# Reading a nanobody interface on the toxin RelE

A tyrosine on a β-strand, set beside a largely helical surface, is the landmark of this site on RelE, an addiction module toxin from Prevotella. The binder is a 124-residue nanobody. All structures here are modelled, so read every effect on binding as a prediction, not a measurement.

Target sequence: MVTFNYTEEFLRQAKRLAKRYRSLADDINDLQYELMKNPEAGVSLGGGKRKIRLGVKSKGGGKRGGLRIITLNVVIETTDTCINLLTIYDKKEIKNVSEEYINQIIRSLK

Starting nanobody: QVQLQESGGGLVQAGGSLRLSCAASGRTSSIKIMGWFRQAPGKEREFVAAIRLSSGSAYDADSVKGRFAISRDNAKNTVYLQMNSLKPEDTAVYYCAADTNEYSIPFGSTARYWGQGTQVTVSS

Numbering is sequential along each chain and follows no antibody scheme. Every mutation is in the binder, and each round is built on and compared with the running best, initially the starting nanobody.

## Round 1

Problem: Can Y59F in CDR2, with Y103L in CDR3, be regarded as beneficial for engaging the target?

Solution: No, the pair is predicted to be detrimental. Binder Y59 hydrogen-bonds to the backbone of target D26 and rests on N29. Binder Y103 lies against target Y6, F10, L11, A14, A25 and I28, with backbone hydrogen bonds to Y6 and Q32. The variant has no reliable pose, and losing either the hydroxyl at 59 or the ring at 103 could be responsible.

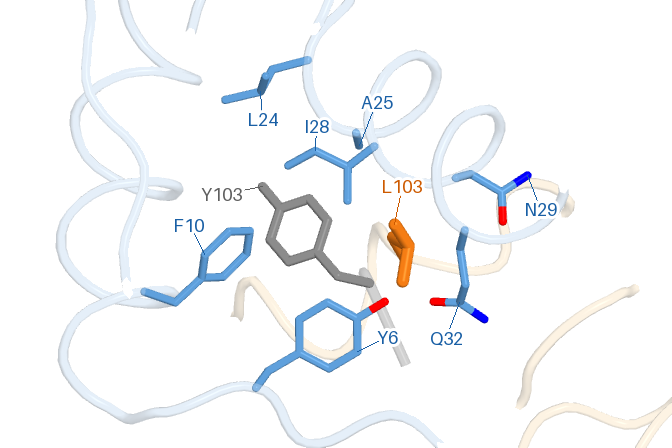
Y103L near target Y6, F10, A25 and I28, with the old side chain gray, the new one orange and target residues blue. Here and below, any dashes link polar atoms that lie close in one sampled model; only those that persist from model to model count as bonds in the text.

## Round 2

Problem: In which direction does Y103W push binding?

Solution: Downward, by prediction. Tryptophan cannot be placed with confidence in the largely nonpolar target pocket that holds tyrosine. Its double ring may fit poorly there.

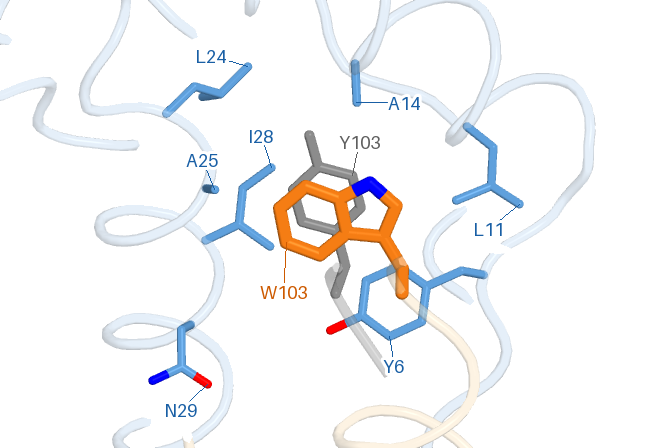
Y103W beside target Y6, L11, A14 and I28.

## Round 3

Problem: Would R52F in CDR2 be considered an affinity-maturing change?

Solution: No, it erodes predicted affinity. Binder R52 forms a salt bridge with target D26, hydrogen-bonds to the A25 backbone and leans on both residues. Phenylalanine offers neither charge nor a hydrogen-bond donor, which plausibly explains why docking becomes uncertain.

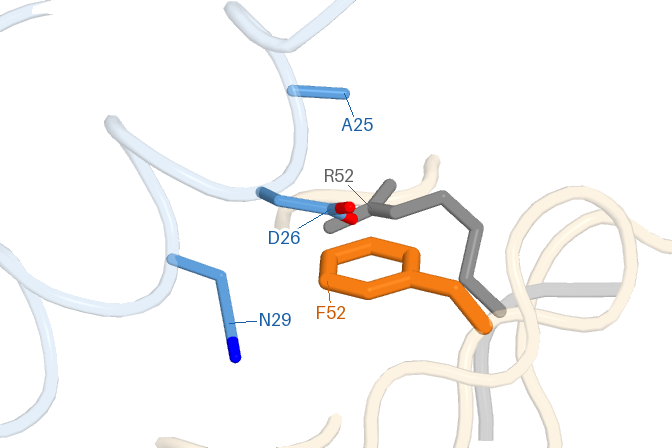
R52F with target A25, D26 and N29.

## Round 4

Problem: How do R52K and S55E, both in CDR2, alter the way the binder recognises the target?

Solution: Modelled recognition worsens, and no dependable pose emerges. Lysine keeps the charge but lacks arginine's broad hydrogen-bonding group. Binder S55 only grazes target D26, which a glutamate might repel. The two effects cannot be separated.

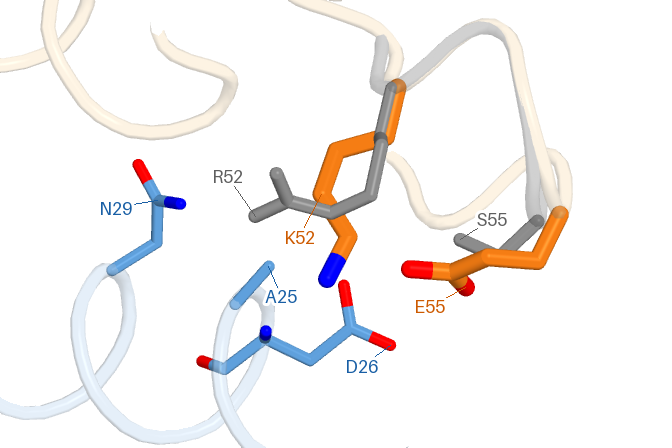
R52K and S55E, laid onto the earlier design's pose, near target A25, D26 and N29.

## Round 5

Problem: After Y103F and F107L in CDR3, does the binder bind more or less avidly?

Solution: More avidly, the prediction suggests, and this becomes the running best. Binder F103 keeps target L11, A14, A25 and I28 and adds K15, though the Y6, F10 and Q32 contacts lapse. Binder L107 gives up phenylalanine's hold on target F4, Q32 and Y33, while binder I105 settles against target N29. A ring without a hydroxyl may suit the nonpolar pocket, but neither mutation is tested alone.

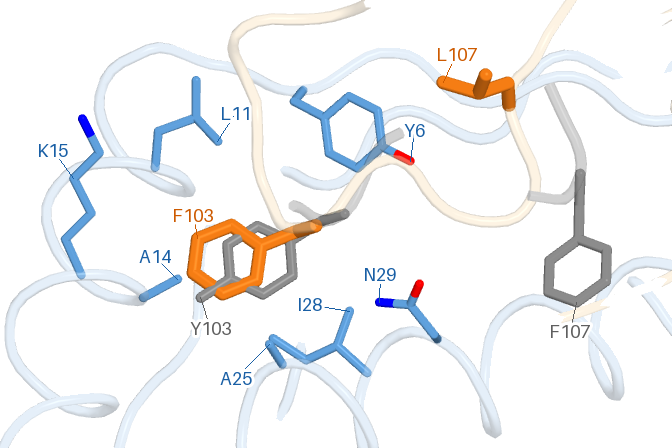
Y103F and F107L, with target L11, A14, K15, A25 and I28.

## Round 6

Problem: In your opinion, does N101S in CDR3 push affinity up or down?

Solution: Down, as computed. Binder N101 only brushes target Y6 and L11, yet serine leaves the pose uncertain. Such light contacts do not explain the loss.

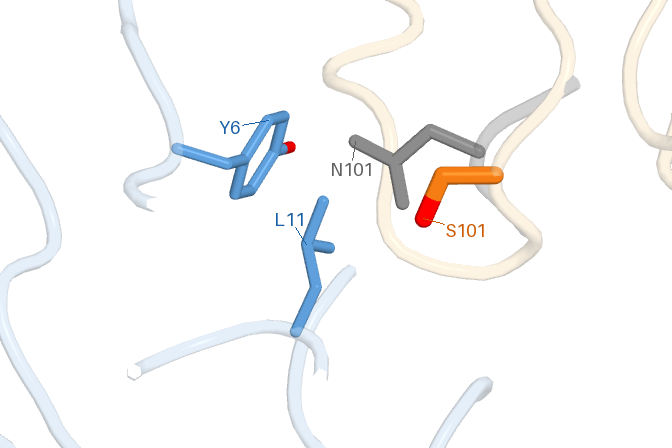
N101S next to target Y6 and L11.

## Round 7

Problem: Can A58T in CDR2 be regarded as beneficial for engagement?

Solution: No, it is predicted to be inconsequential and is not kept. Neither alanine nor threonine makes lasting contact with the target.

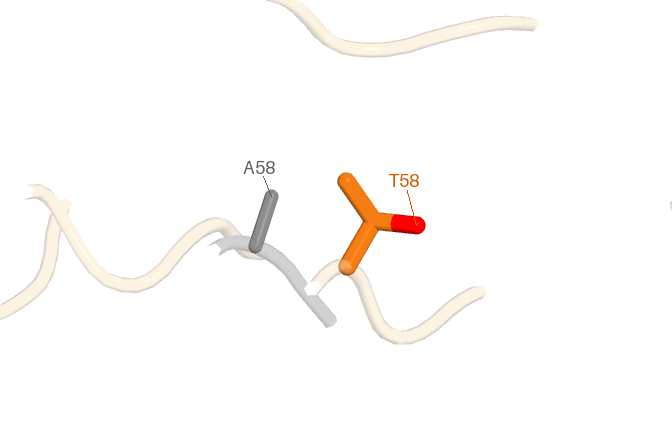
A58T, with no target residue close enough to draw.

## Round 8

Problem: In which direction do the CDR3 mutations N101H, F103L and I105P push binding?

Solution: Sharply downward, in the prediction. Histidine enlarges a side chain near target Y6, leucine removes the pocket's ring, and proline constrains the backbone where isoleucine meets target N29. Any of these could contribute to the lack of a credible pose.

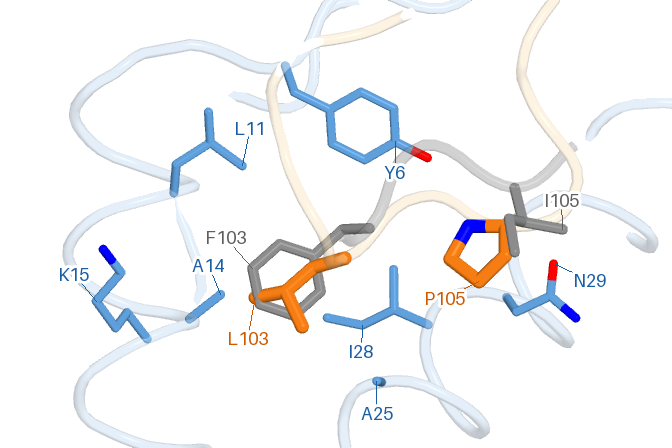
F103L and I105P among target Y6, L11, A14, I28 and N29.

## Round 9

Problem: Would R52K, Y59W and N101S together count as affinity-maturing?

Solution: No, computed affinity erodes, and the binder's placement is unclear. Binder Y59 now rests on target N29 and Y33 and hydrogen-bonds to D30 and the D26 backbone. Tryptophan may disturb that arrangement, and lysine the salt bridge to target D26. However, N101S is already unfavorable alone, so neither can be singled out.

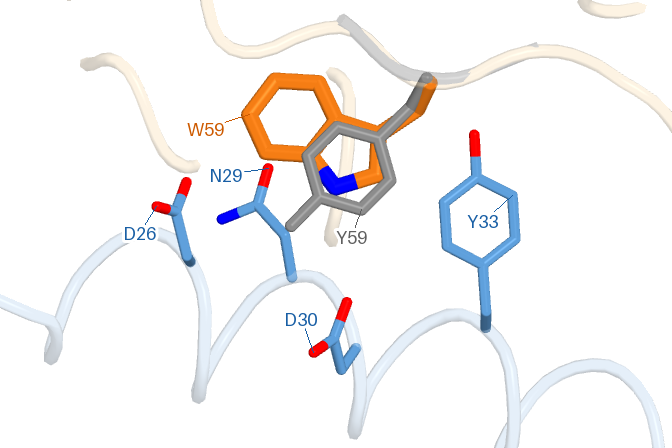
Y59W, laid onto the earlier design's pose, with target D26, N29, D30 and Y33.

## Round 10

Problem: How does N101Y alter recognition of the target?

Solution: Recognition is predicted to worsen. Asparagine's faint contact with target Y6 and L11 gives way to an unresolved pose. Since both smaller and larger replacements fare poorly, size alone seems an unlikely explanation.

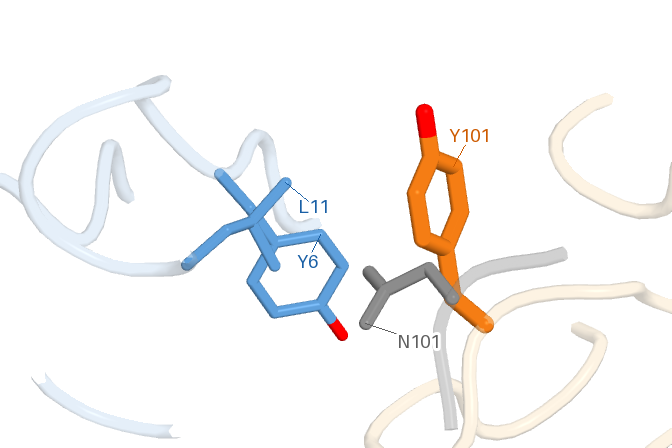
N101Y beside target Y6 and L11.

## Round 11

Problem: After F103E, does the binder bind more or less avidly?

Solution: Less avidly, according to the model, which finds no convincing pose. The ring that lies against target L11, A14 and I28 becomes a carboxylate, probably costly to bury among nonpolar side chains.

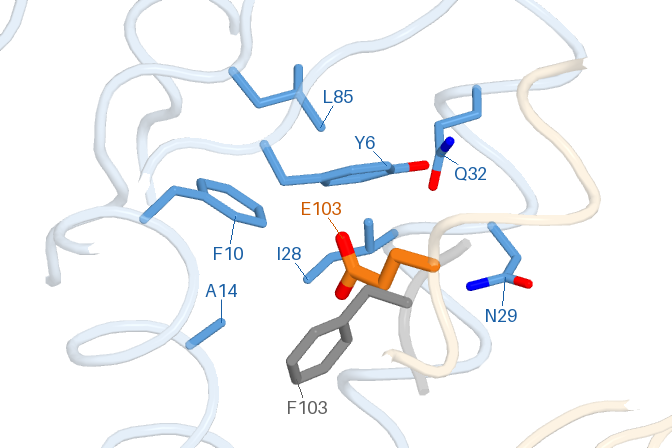
F103E, laid onto the earlier design's pose, near target Y6, F10, A14 and I28.

## Round 12

Problem: Would you say Y59A with F103L pushes affinity up or down?

Solution: Far down, by prediction. Alanine cannot reproduce tyrosine's contacts with target D26, N29, D30 and Y33, and leucine offers the pocket less surface. No trustworthy pose remains, perhaps because both loops lose an aromatic anchor at once.

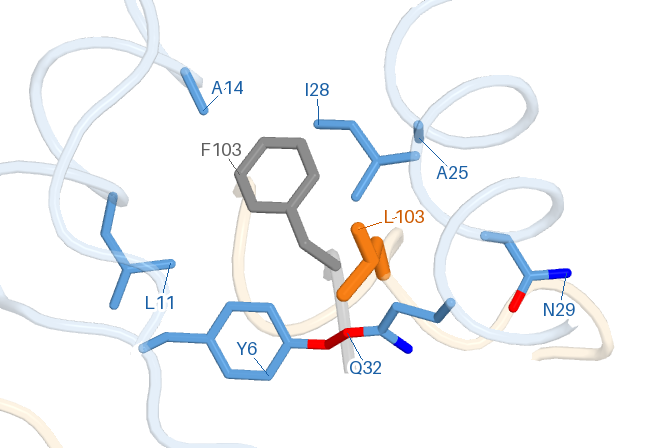
F103L with target Y6, L11, A14, A25 and I28.

## Round 13

Problem: Can N101K be regarded as beneficial for engagement?

Solution: No, it is expected to be detrimental. Lysine also leaves the docking in doubt. Given how lightly asparagine touches target Y6 and L11, it may matter mainly for shaping CDR3, an inference that fits every replacement tried.

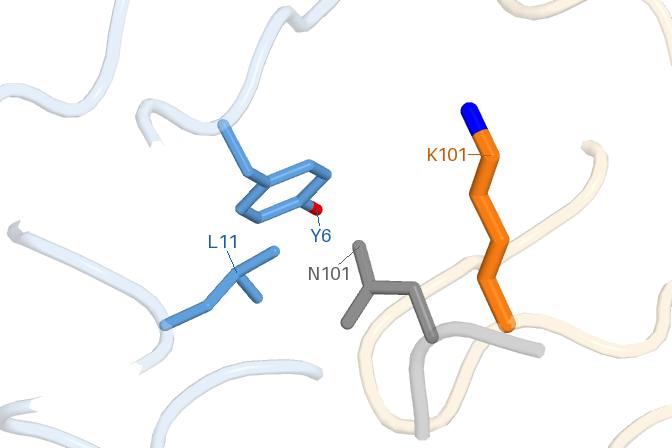
N101K near target Y6 and L11.

## Round 14

Problem: In which direction does I105N push binding?

Solution: Nowhere; predicted binding stays about level, and I105 is retained. Isoleucine sits against target N29, whereas asparagine meets target F4, Q32 and Y33 and makes a backbone hydrogen bond to Y6. The new contacts apparently just compensate for the old.

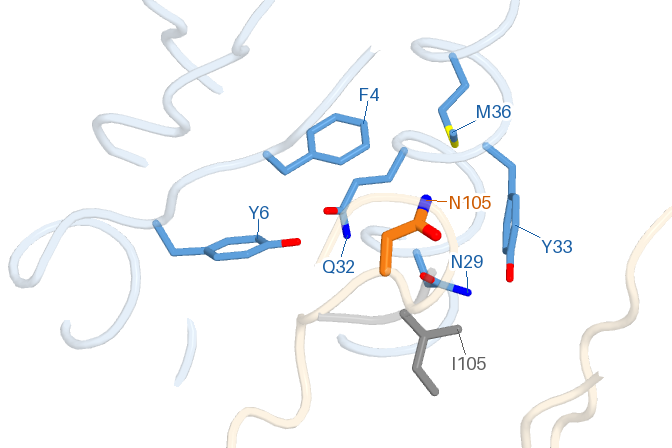
I105N among target F4, Y6, N29, Q32 and Y33.

## Round 15

Problem: Would I33T in CDR1, with S109G and R112D in CDR3, be considered affinity-maturing?

Solution: Yes, predicted affinity rises greatly, giving a new running best. None of the original residues contacts the target steadily. Afterwards, binder T33 skims target N29, G109 skims target M1, and D112 stays clear. Binder L107 gains target Q32, while binder S57 loses its hydrogen bond to target D26. These small shifts do not explain so large a gain. Altered loop shape or charge might, but no single mutation can be credited.

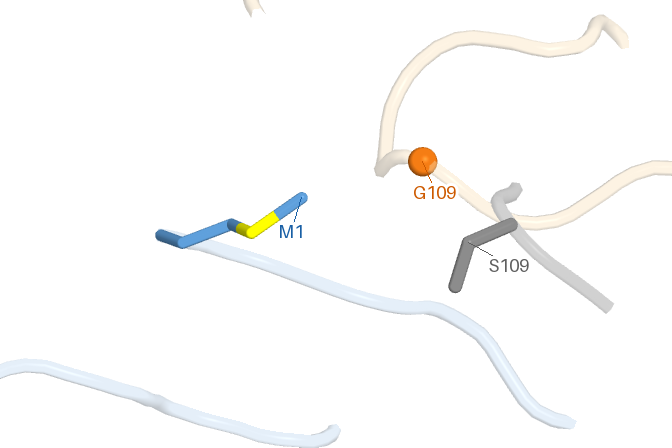
S109G near target M1.

## Round 16

Problem: How do the reversions T33I and F103Y alter recognition?

Solution: Modelled recognition worsens greatly. Position 33 grazes target N29 either way. In the running best, binder F103 lies against target Y6, A14, K15, A18, A25 and I28, with backbone hydrogen bonds to Y6 and N29. Tyrosine gains L11 but loses K15, A18 and the N29 bond.

Elsewhere, binder Y59 loses target Y33 and L107 loses target Q32. Binder S57 and Y59 regain hydrogen bonds to target D26, and E102 regains target A25. The hydroxyl may reseat the ring unfavorably, although T33I could equally be responsible.

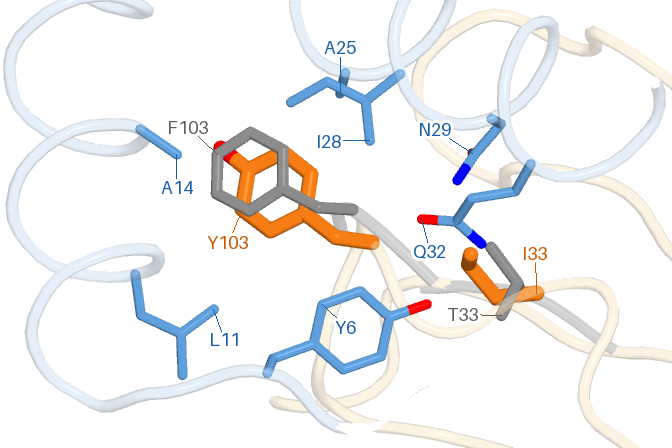
F103Y and T33I, with target Y6, L11, A14, A25 and I28.

## Round 17

Problem: After I105L, does the binder bind more or less avidly?

Solution: More avidly, as modelled, and the mutation is kept. Both side chains rest on target N29, with a backbone hydrogen bond to Q32. The unchanged contacts do not explain the gain, though leucine's different branching may ease the loop's fit.

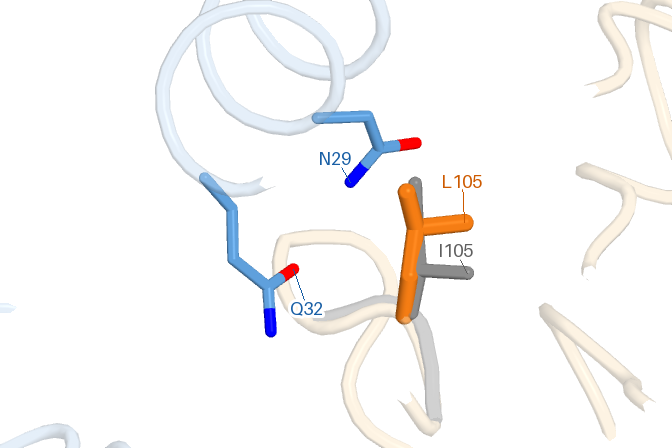
I105L beside target N29 and Q32.

## What the target wants

The best design overall carries I33T, Y103F, I105L, F107L, S109G and R112D. Its modelled interface is confident, and it is predicted to bind far better than the start.

Final nanobody: QVQLQESGGGLVQAGGSLRLSCAASGRTSSIKTMGWFRQAPGKEREFVAAIRLSSGSAYDADSVKGRFAISRDNAKNTVYLQMNSLKPEDTAVYYCAADTNEFSLPLGGTADYWGQGTQVTVSS

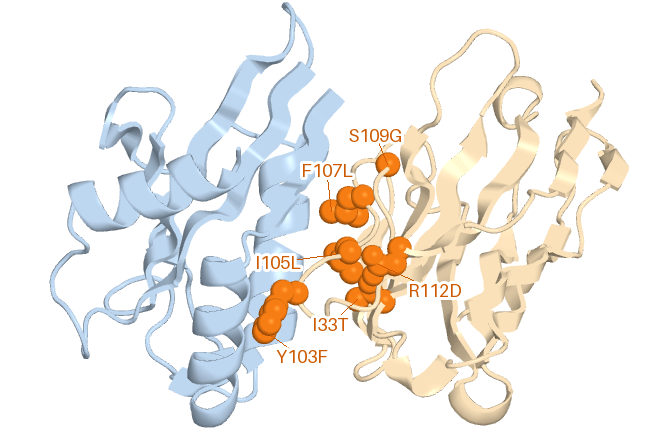
The final complex, with the target pale blue, the binder pale orange and side chains that differ from the start as orange spheres.

In CDR3, the predictions favor phenylalanine at binder 103, set against target Y6, A14, K15, A18, A25 and I28. They favor leucine at 105, against target N29. The leucine at 107, never tested alone, covers target Q32, Y33 and M36.

In CDR2, they favor keeping R52 to pair with target D26, which binder S55 also hydrogen-bonds. Binder Y59 supplies a ring for target N29 and Y33 and a hydrogen bond to D30, though it is only ever changed in combination. The framework extends the interface: binder F47 meets target M36, the D60 backbone bonds to target Y33, and D62 forms a salt bridge with target K37.

The predictions also favor retaining N101 and keeping T33, G109 and D112 as a set, despite their sparse contacts. They argue against tryptophan or glutamate at 103, phenylalanine at 52, and serine, tyrosine or lysine at 101. Leucine at 103 and lysine at 52 are also suspect, although each appears only alongside other mutations.